Scientist: How does a nanobody grip a site where an exposed strand and hydrophobic side chains lie among charges of both signs? That is the problem posed by this bacterial DUF559 domain-containing protein.

The target sequence is: MKEVDKSTLRQRAKQLRQQSTDAEKHLWYYLRAKRLGYKFKRQVPIGTYIVDFVCLEKRLIIELDGGQHLESKKYDIARTTWLNAHGFKVLRFWNHDVLQQTTSVLEVIMQGLTEPNIENKCGIS

The starting nanobody is: QLQLVESGGGLVQAGGSLRLSCTASGSTYTMGWFRQGPGKEREFVAYIYVSLGSTYYADSVKGRFTISRDNAKNTLYLQMNSLKSEDTAVYYCAAKYWSGSNYLRVWGKGTRVTVSS

The two are predicted to dock like this:
Amino acid sequence: MKEVDKSTLRQRAKQLRQQSTDAEKHLWYYLRAKRLGYKFKRQVPIGTYIVDFVCLEKRLIIELDGGQHLESKKYDIARTTWLNAHGFKVLRFWNHDVLQQTTSVLEVIMQGLTEPNIENKCGIS
Amino acid sequence: QLQLVESGGGLVQAGGSLRLSCTASGSTYTMGWFRQGPGKEREFVAYIYVSLGSTYYADSVKGRFTISRDNAKNTLYLQMNSLKSEDTAVYYCAAKYWSGSNYLRVWGKGTRVTVSS
């Protein structure tokens, strides 16, 4: 096994962190000031979670995902289940999609904003 | 829940080739590969939009790796050519998919690729 180059490791970690920051700034440009017709907020505590972006009116949460040090499958399921139980929809995007396929990301977000709320789908028991 | 099953990993000589496969148990919106080398963080490798066929690659693999999909089989492929020791990693299949009103992710268990000199 080759010796790991510490300089290269640090550079890769910085690059990944920079991409995450860039993706957040990039998407915020399109979300801020009701540019999609709805008010979004950043870094909002909801329950025990801090979400990247949320539209409270439509109960839509947007999360950015760099693919590094990802939470376990169980944690992801538990997080989404809890947020859904509290009336939120969750959209997760790869950072590279936000940066390189912005139009596709915005189309998914608009779909989430214009579709019926979870309460509309959970009508009759 | 959507399941991803990888296969095709193994030991290969530097300069050689290997093809990874990943089969999804249901519909996906995007599929791709990430990898985690010894002592490194998991990093993006390649990615495809299922319906459009658009592909994206990390700079470190451009020109050497090709991502493709067989839509009839719900199977993603990663053709890896001109392999280098730096490509040694566990390769994880990943997907984004709609589950009701949620747009979620899922990971496969990973398949190990070792490139010998």

Colleague: Every structure and binding change here is a computational prediction, not an observation. Numbering runs sequentially along each chain, without an antibody scheme. The site centres on the target strand from K89 to W94, which the binder meets with its third hypervariable loop, CDR3. Each trial mutates the binder and is compared with the incumbent, the best design so far.

Scientist: R105 in CDR3 forms salt bridges with target D65 and D76, close to target R92. Does R105S make the nanobody a weaker binder?

Colleague: No, a far stronger one is predicted, and it becomes the incumbent. Serine hydrogen-bonds to target W94. Removing a bulky positive group beside target R92 may be worth more than both salt bridges.

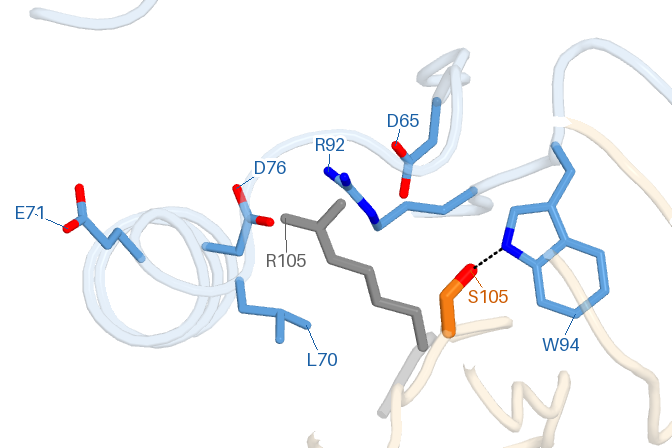
R105S is shown with the old side chain gray, the new one orange, and target residues including D65, D76, R92 and W94 blue. The close-ups each come from a single predicted structure, whose polar contacts are dashed; the text goes by what most predictions agree on, which may be fewer bonds.

Scientist: Binder N102 hydrogen-bonds to target N84 and the backbone of target V90. How would binding shift with N102S?

Colleague: It would likely weaken, so asparagine stays. Serine keeps both bonds and adds contact with target V90, while binder L104 gains contact with target T80. These contacts don't explain the decline.

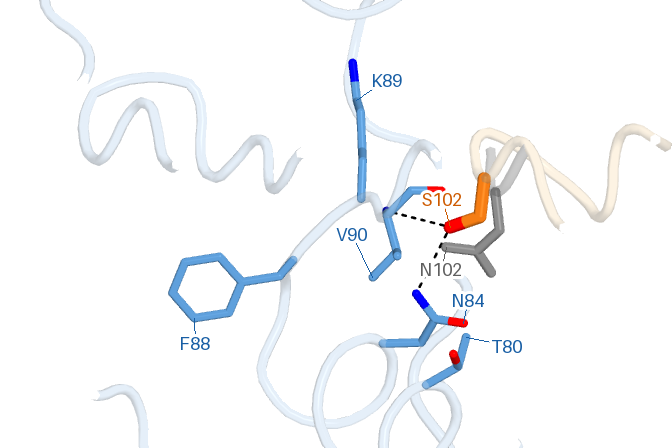
N102S is shown with target T80, N84, F88, K89 and V90.

Scientist: Binder Y103 pairs its backbone with target V90 and R92 and rests against target L91, F93 and V108. With Y103Q, should we expect improvement?

Colleague: No, expect a steep decline. No reliable bound arrangement emerges. Glutamine has the same backbone groups, so the likely trouble is a polar side chain facing a hydrophobic patch.

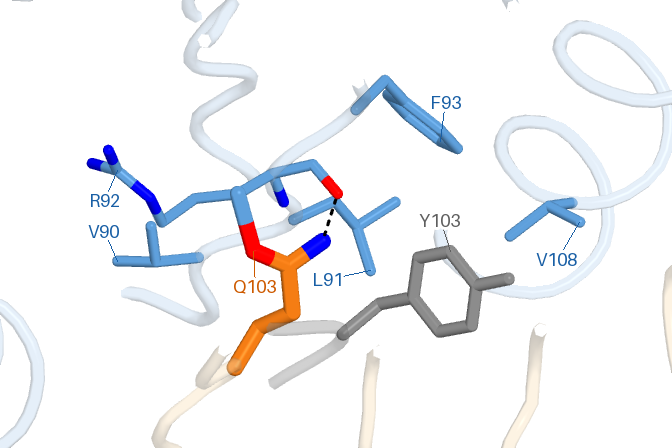
Y103Q is shown with target V90, L91, R92, F93 and V108.

Scientist: K96, near the start of CDR3, touches target W94 and hydrogen-bonds to the backbone of target R92. Could K96Y boost affinity?

Colleague: No, predicted binding stays about level, and lysine remains. Tyrosine lies against target F93, W94 and D97, hydrogen-bonding to D97 and the W94 backbone. Binder Y49 also gains a bond to target S104. The new interactions may only repay what is given up with lysine.

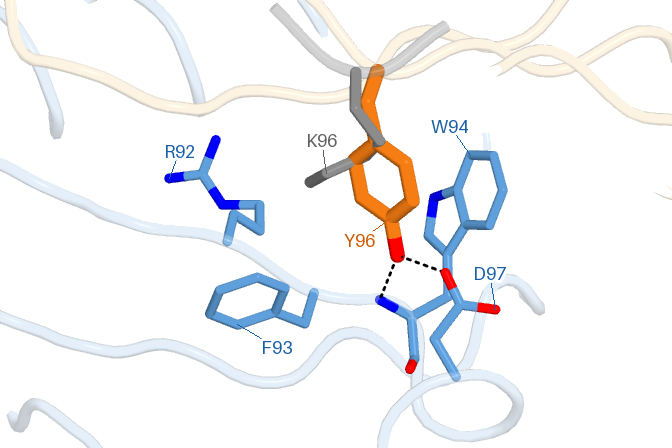
K96Y is shown with target R92, F93, W94 and D97.

Scientist: Binder S101 sits against target K89, at one end of the strand. Does S101N compromise recognition?

Colleague: No, modelled recognition is essentially unaffected, and the incumbent stands. Asparagine touches the same lysine, suggesting that either small polar residue serves here.

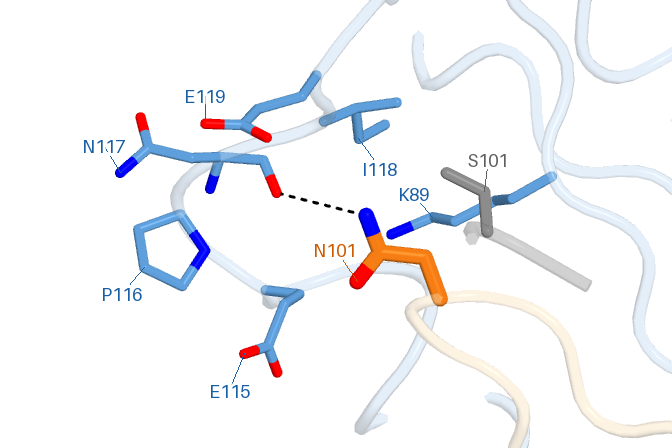
S101N is shown with target K89 and the stretch from E115 to E119.

Scientist: Binder A94, at the base of CDR3, contacts the target's W94. Does A94I weaken the binder?

Colleague: Yes, predicted binding is far weaker, and the complex cannot be placed with confidence. A larger, branched side chain probably crowds the space where the target tryptophan sits.

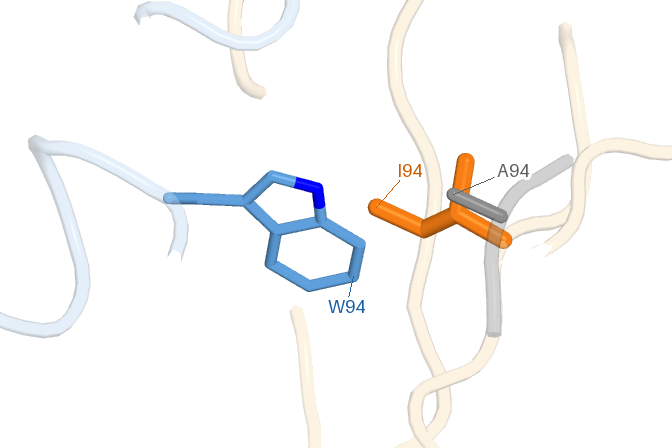
Binder A94I is shown with target W94.

Scientist: Away from CDR3, binder Y56 leans on Q101 in a target loop. How would binding shift if the binder took on Y56D?

Colleague: It is predicted to shift little, so tyrosine stays. Aspartate hydrogen-bonds to target H96 instead, perhaps exchanging one modest interaction for another.

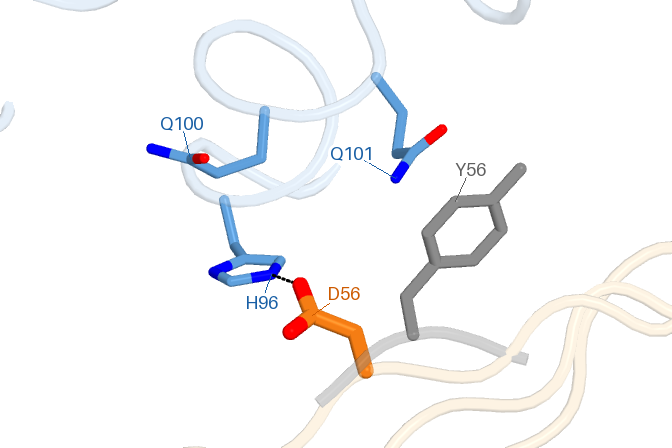
Y56D is shown with target H96, Q100 and Q101.

Scientist: Binder Y103 still pairs with the strand and covers target L91, F93 and V108. If we introduced Y103W, should the binder improve?

Colleague: No, expect a large decline. The nanobody docks differently, with tryptophan against target Y30, R35, L36, L106 and M110 and bonded to the Y30 backbone. The larger ring system may not fit beside the strand while the backbones stay paired.

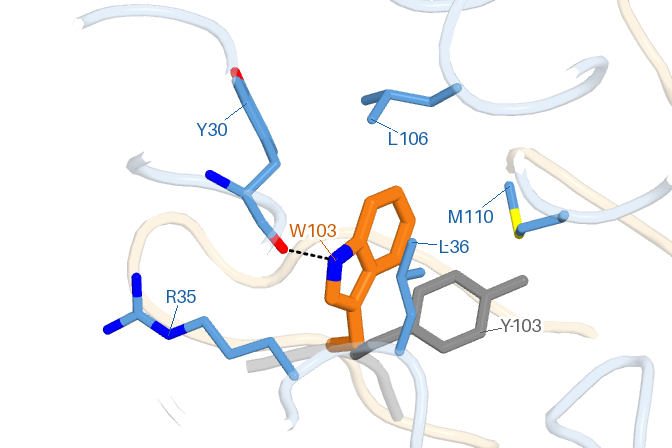
Y103W is shown with target Y30, R35, L36, L106 and M110, with the old binder laid onto the new pose.

Scientist: Back at binder A94, which touches target W94, could A94V boost affinity?

Colleague: No, it is predicted to reduce binding, though less severely than isoleucine. Valine still contacts the tryptophan. The penalty grows with side-chain size, which suggests a tight space that suits alanine.

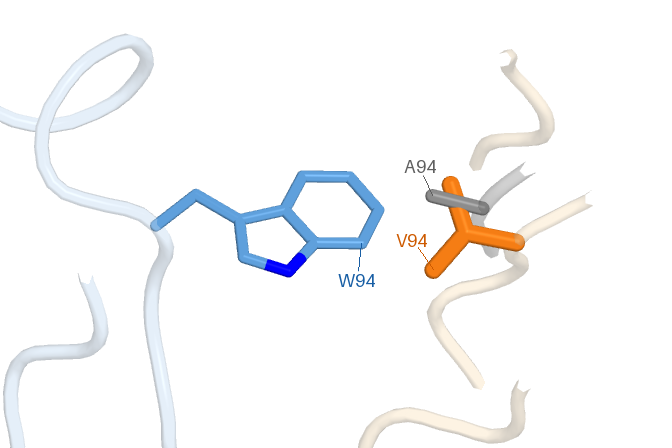
Binder A94V is shown with target W94.

Scientist: Y103L replaces the binder's ring over target L91, F93 and V108 with a branched aliphatic group. Does it compromise recognition?

Colleague: No, predicted recognition improves, and R105S+Y103L becomes the incumbent. Leucine keeps the backbone pairing and the contacts with target L91 and F93, but not V108. Binder K96 trades its bond to the target R92 backbone for a salt bridge with target D65, and now lies against the like-charged R92. Binder W98 loses contact with target Q111. Leucine may fit the patch more comfortably, though these neighbouring shifts could also contribute.

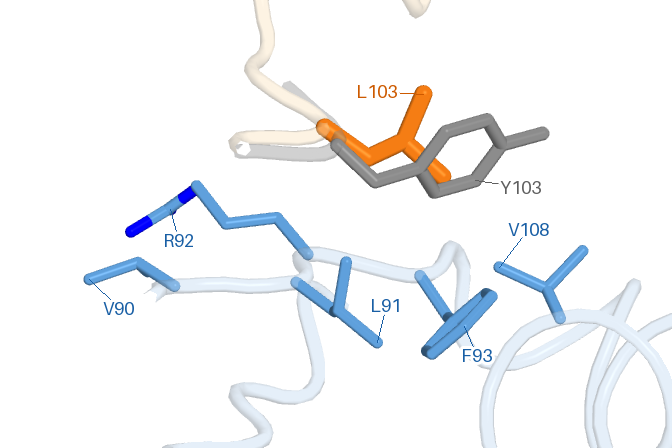
Y103L is shown with target V90, L91, R92, F93 and V108.

Scientist: So binder K96 now bridges to target D65 and touches target R92, F93 and W94. How would binding shift with K96D?

Colleague: It is expected to weaken sharply, with no dependable pose. Although aspartate might attract target R92, it would probably sit partly buried near the acidic target D65, paying for both repulsion and lost water.

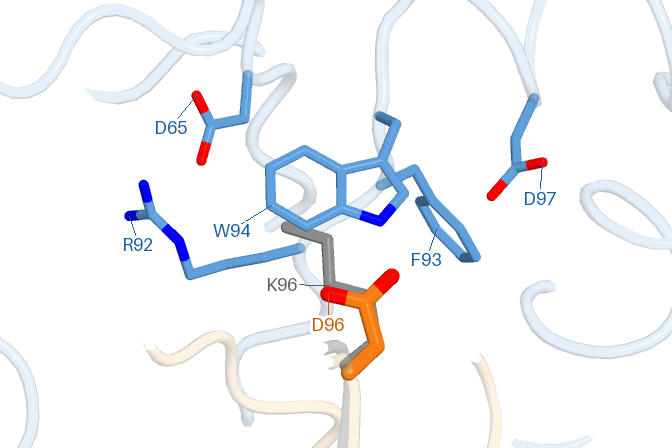
K96D is shown with target D65, R92, F93, W94 and D97, with the variant laid onto the earlier design's pose.

Scientist: In the incumbent, binder S105 hydrogen-bonds to target R92. Should we expect S105E to improve things?

Colleague: No, expect a large decline. The bound geometry becomes uncertain, so no new contacts can be trusted. Repulsion from target D65 is plausible. Since arginine also does much worse than serine, this mixed-charge patch seems to prefer something small and neutral.

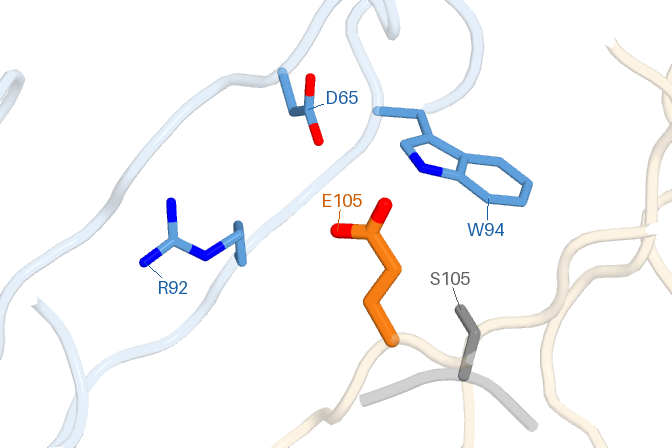
S105E is shown with target D65, R92 and W94.

Scientist: Binder K96 still has its salt bridge to target D65, beside target R92, F93 and W94. Could K96S boost affinity?

Colleague: Yes, it is predicted to boost binding, making R105S+Y103L+K96S the incumbent. Serine touches only target W94. That tryptophan also gains a hydrogen bond from binder T30 and contact with binder S105, while binder Q1 reaches target I77. Losing the charge beside target R92 may help, but neutral tyrosine gives no gain in the earlier background, so small size probably matters too.

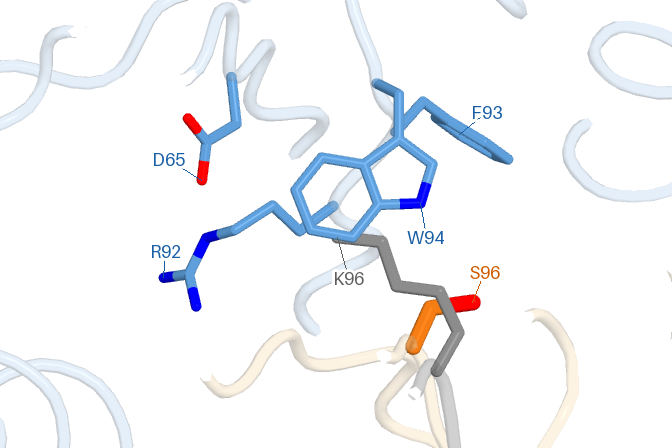
K96S is shown with target D65, R92, F93 and W94.

Scientist: Binder L103 pairs with the backbone of target V90 and R92 and nestles against target L91 and F93. Does L103A compromise recognition?

Colleague: Yes, predicted recognition suffers badly, and no convincing complex forms. A methyl group is probably too small to cover the patch and support the backbone pairing.

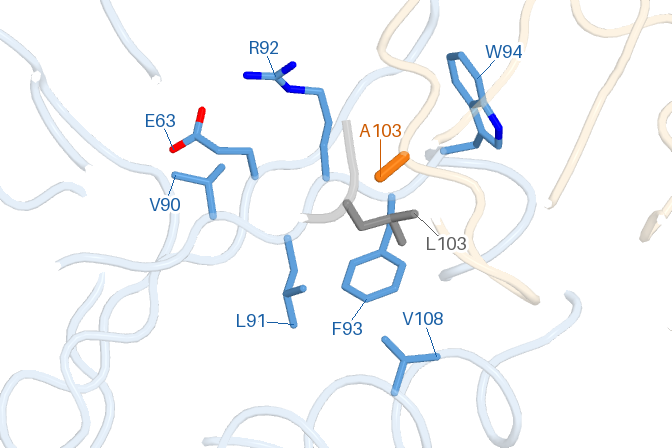
L103A is shown with target V90 through W94 and V108, with the variant laid onto the earlier design's pose.

Scientist: L103D puts a similarly shaped but charged group where leucine meets target L91 and F93. Does it make a weaker binder?

Colleague: Yes, a far weaker one is predicted, again without a trustworthy pose. Burying a carboxylate against hydrophobic side chains is probably costly, in keeping with the glutamine result.

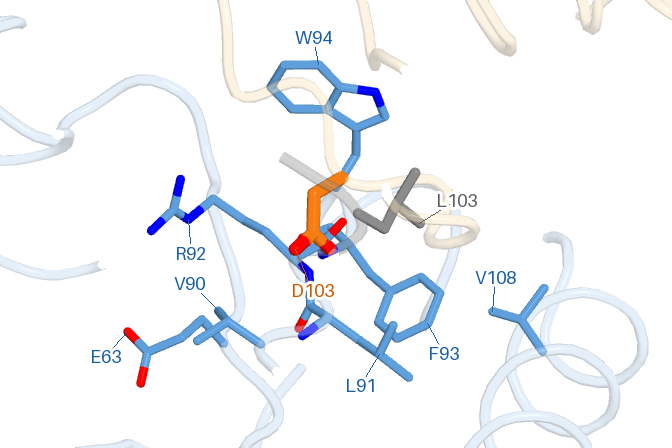
L103D is shown with target E63, V90 through W94 and V108, with the variant laid onto the earlier design's pose.

Scientist: Y29, in the binder's first hypervariable loop, only grazes target V108. How would binding shift with Y29F?

Colleague: It is predicted to weaken, so tyrosine stays. Phenylalanine makes the same glancing contact. Binder Y49 and Y56 gain contacts with target D97 and Q100 respectively, while binder S96 loses its contact with target W94. The hydroxyl may help position the loops, but the contacts offer no clear explanation.

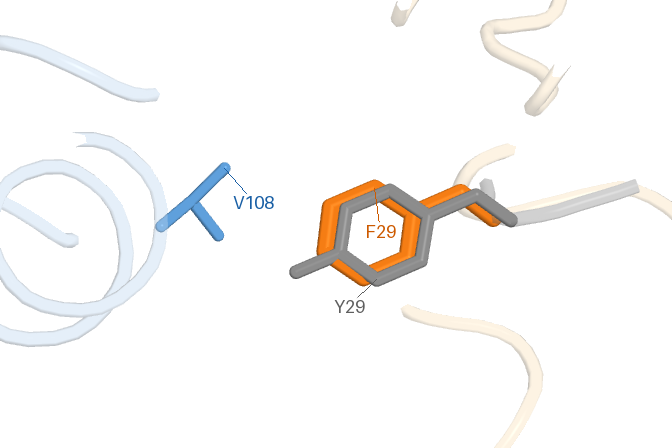
Y29F is shown with target V108.

Scientist: Which design comes out best overall?

Colleague: R105S+Y103L+K96S, which is predicted to bind far better than the start.

Its sequence is: QLQLVESGGGLVQAGGSLRLSCTASGSTYTMGWFRQGPGKEREFVAYIYVSLGSTYYADSVKGRFTISRDNAKNTLYLQMNSLKSEDTAVYYCAASYWSGSNLLSVWGKGTRVTVSS

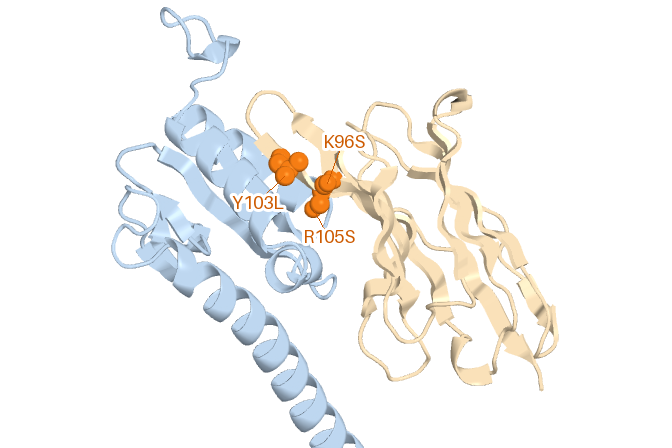
The whole final complex is shown with the target pale blue, the binder pale orange, and the side chains changed by R105S+Y103L+K96S as orange spheres.

Scientist: What does this target want from a binder, then?

Colleague: The predictions favor backbone pairing with target V90 and R92, supported by a medium-sized hydrophobic side chain at binder position 103 against target L91 and F93. Leucine does best among those tried, followed by tyrosine. Next door, binder N102 is preferred over serine.

They also favor small, uncharged residues around target W94: alanine at binder 94 and serine at 96 and 105. Binder F34 and W107 flank that tryptophan, binder W98 covers target L91 and V108, and binder Y47 and Y49 hydrogen-bond to target D97, though no trial tests these five. Binder positions 56 and 101 each tolerate the one alternative tried, while 29 prefers tyrosine to phenylalanine.

On the binder, the predictions argue against larger branched residues at 94, acidic residues at 96 or 105, and tiny, polar or oversized residues at 103. At 96 and 105, serine is favored even over a basic residue that makes a salt bridge, so judge a charged group by all its neighbours.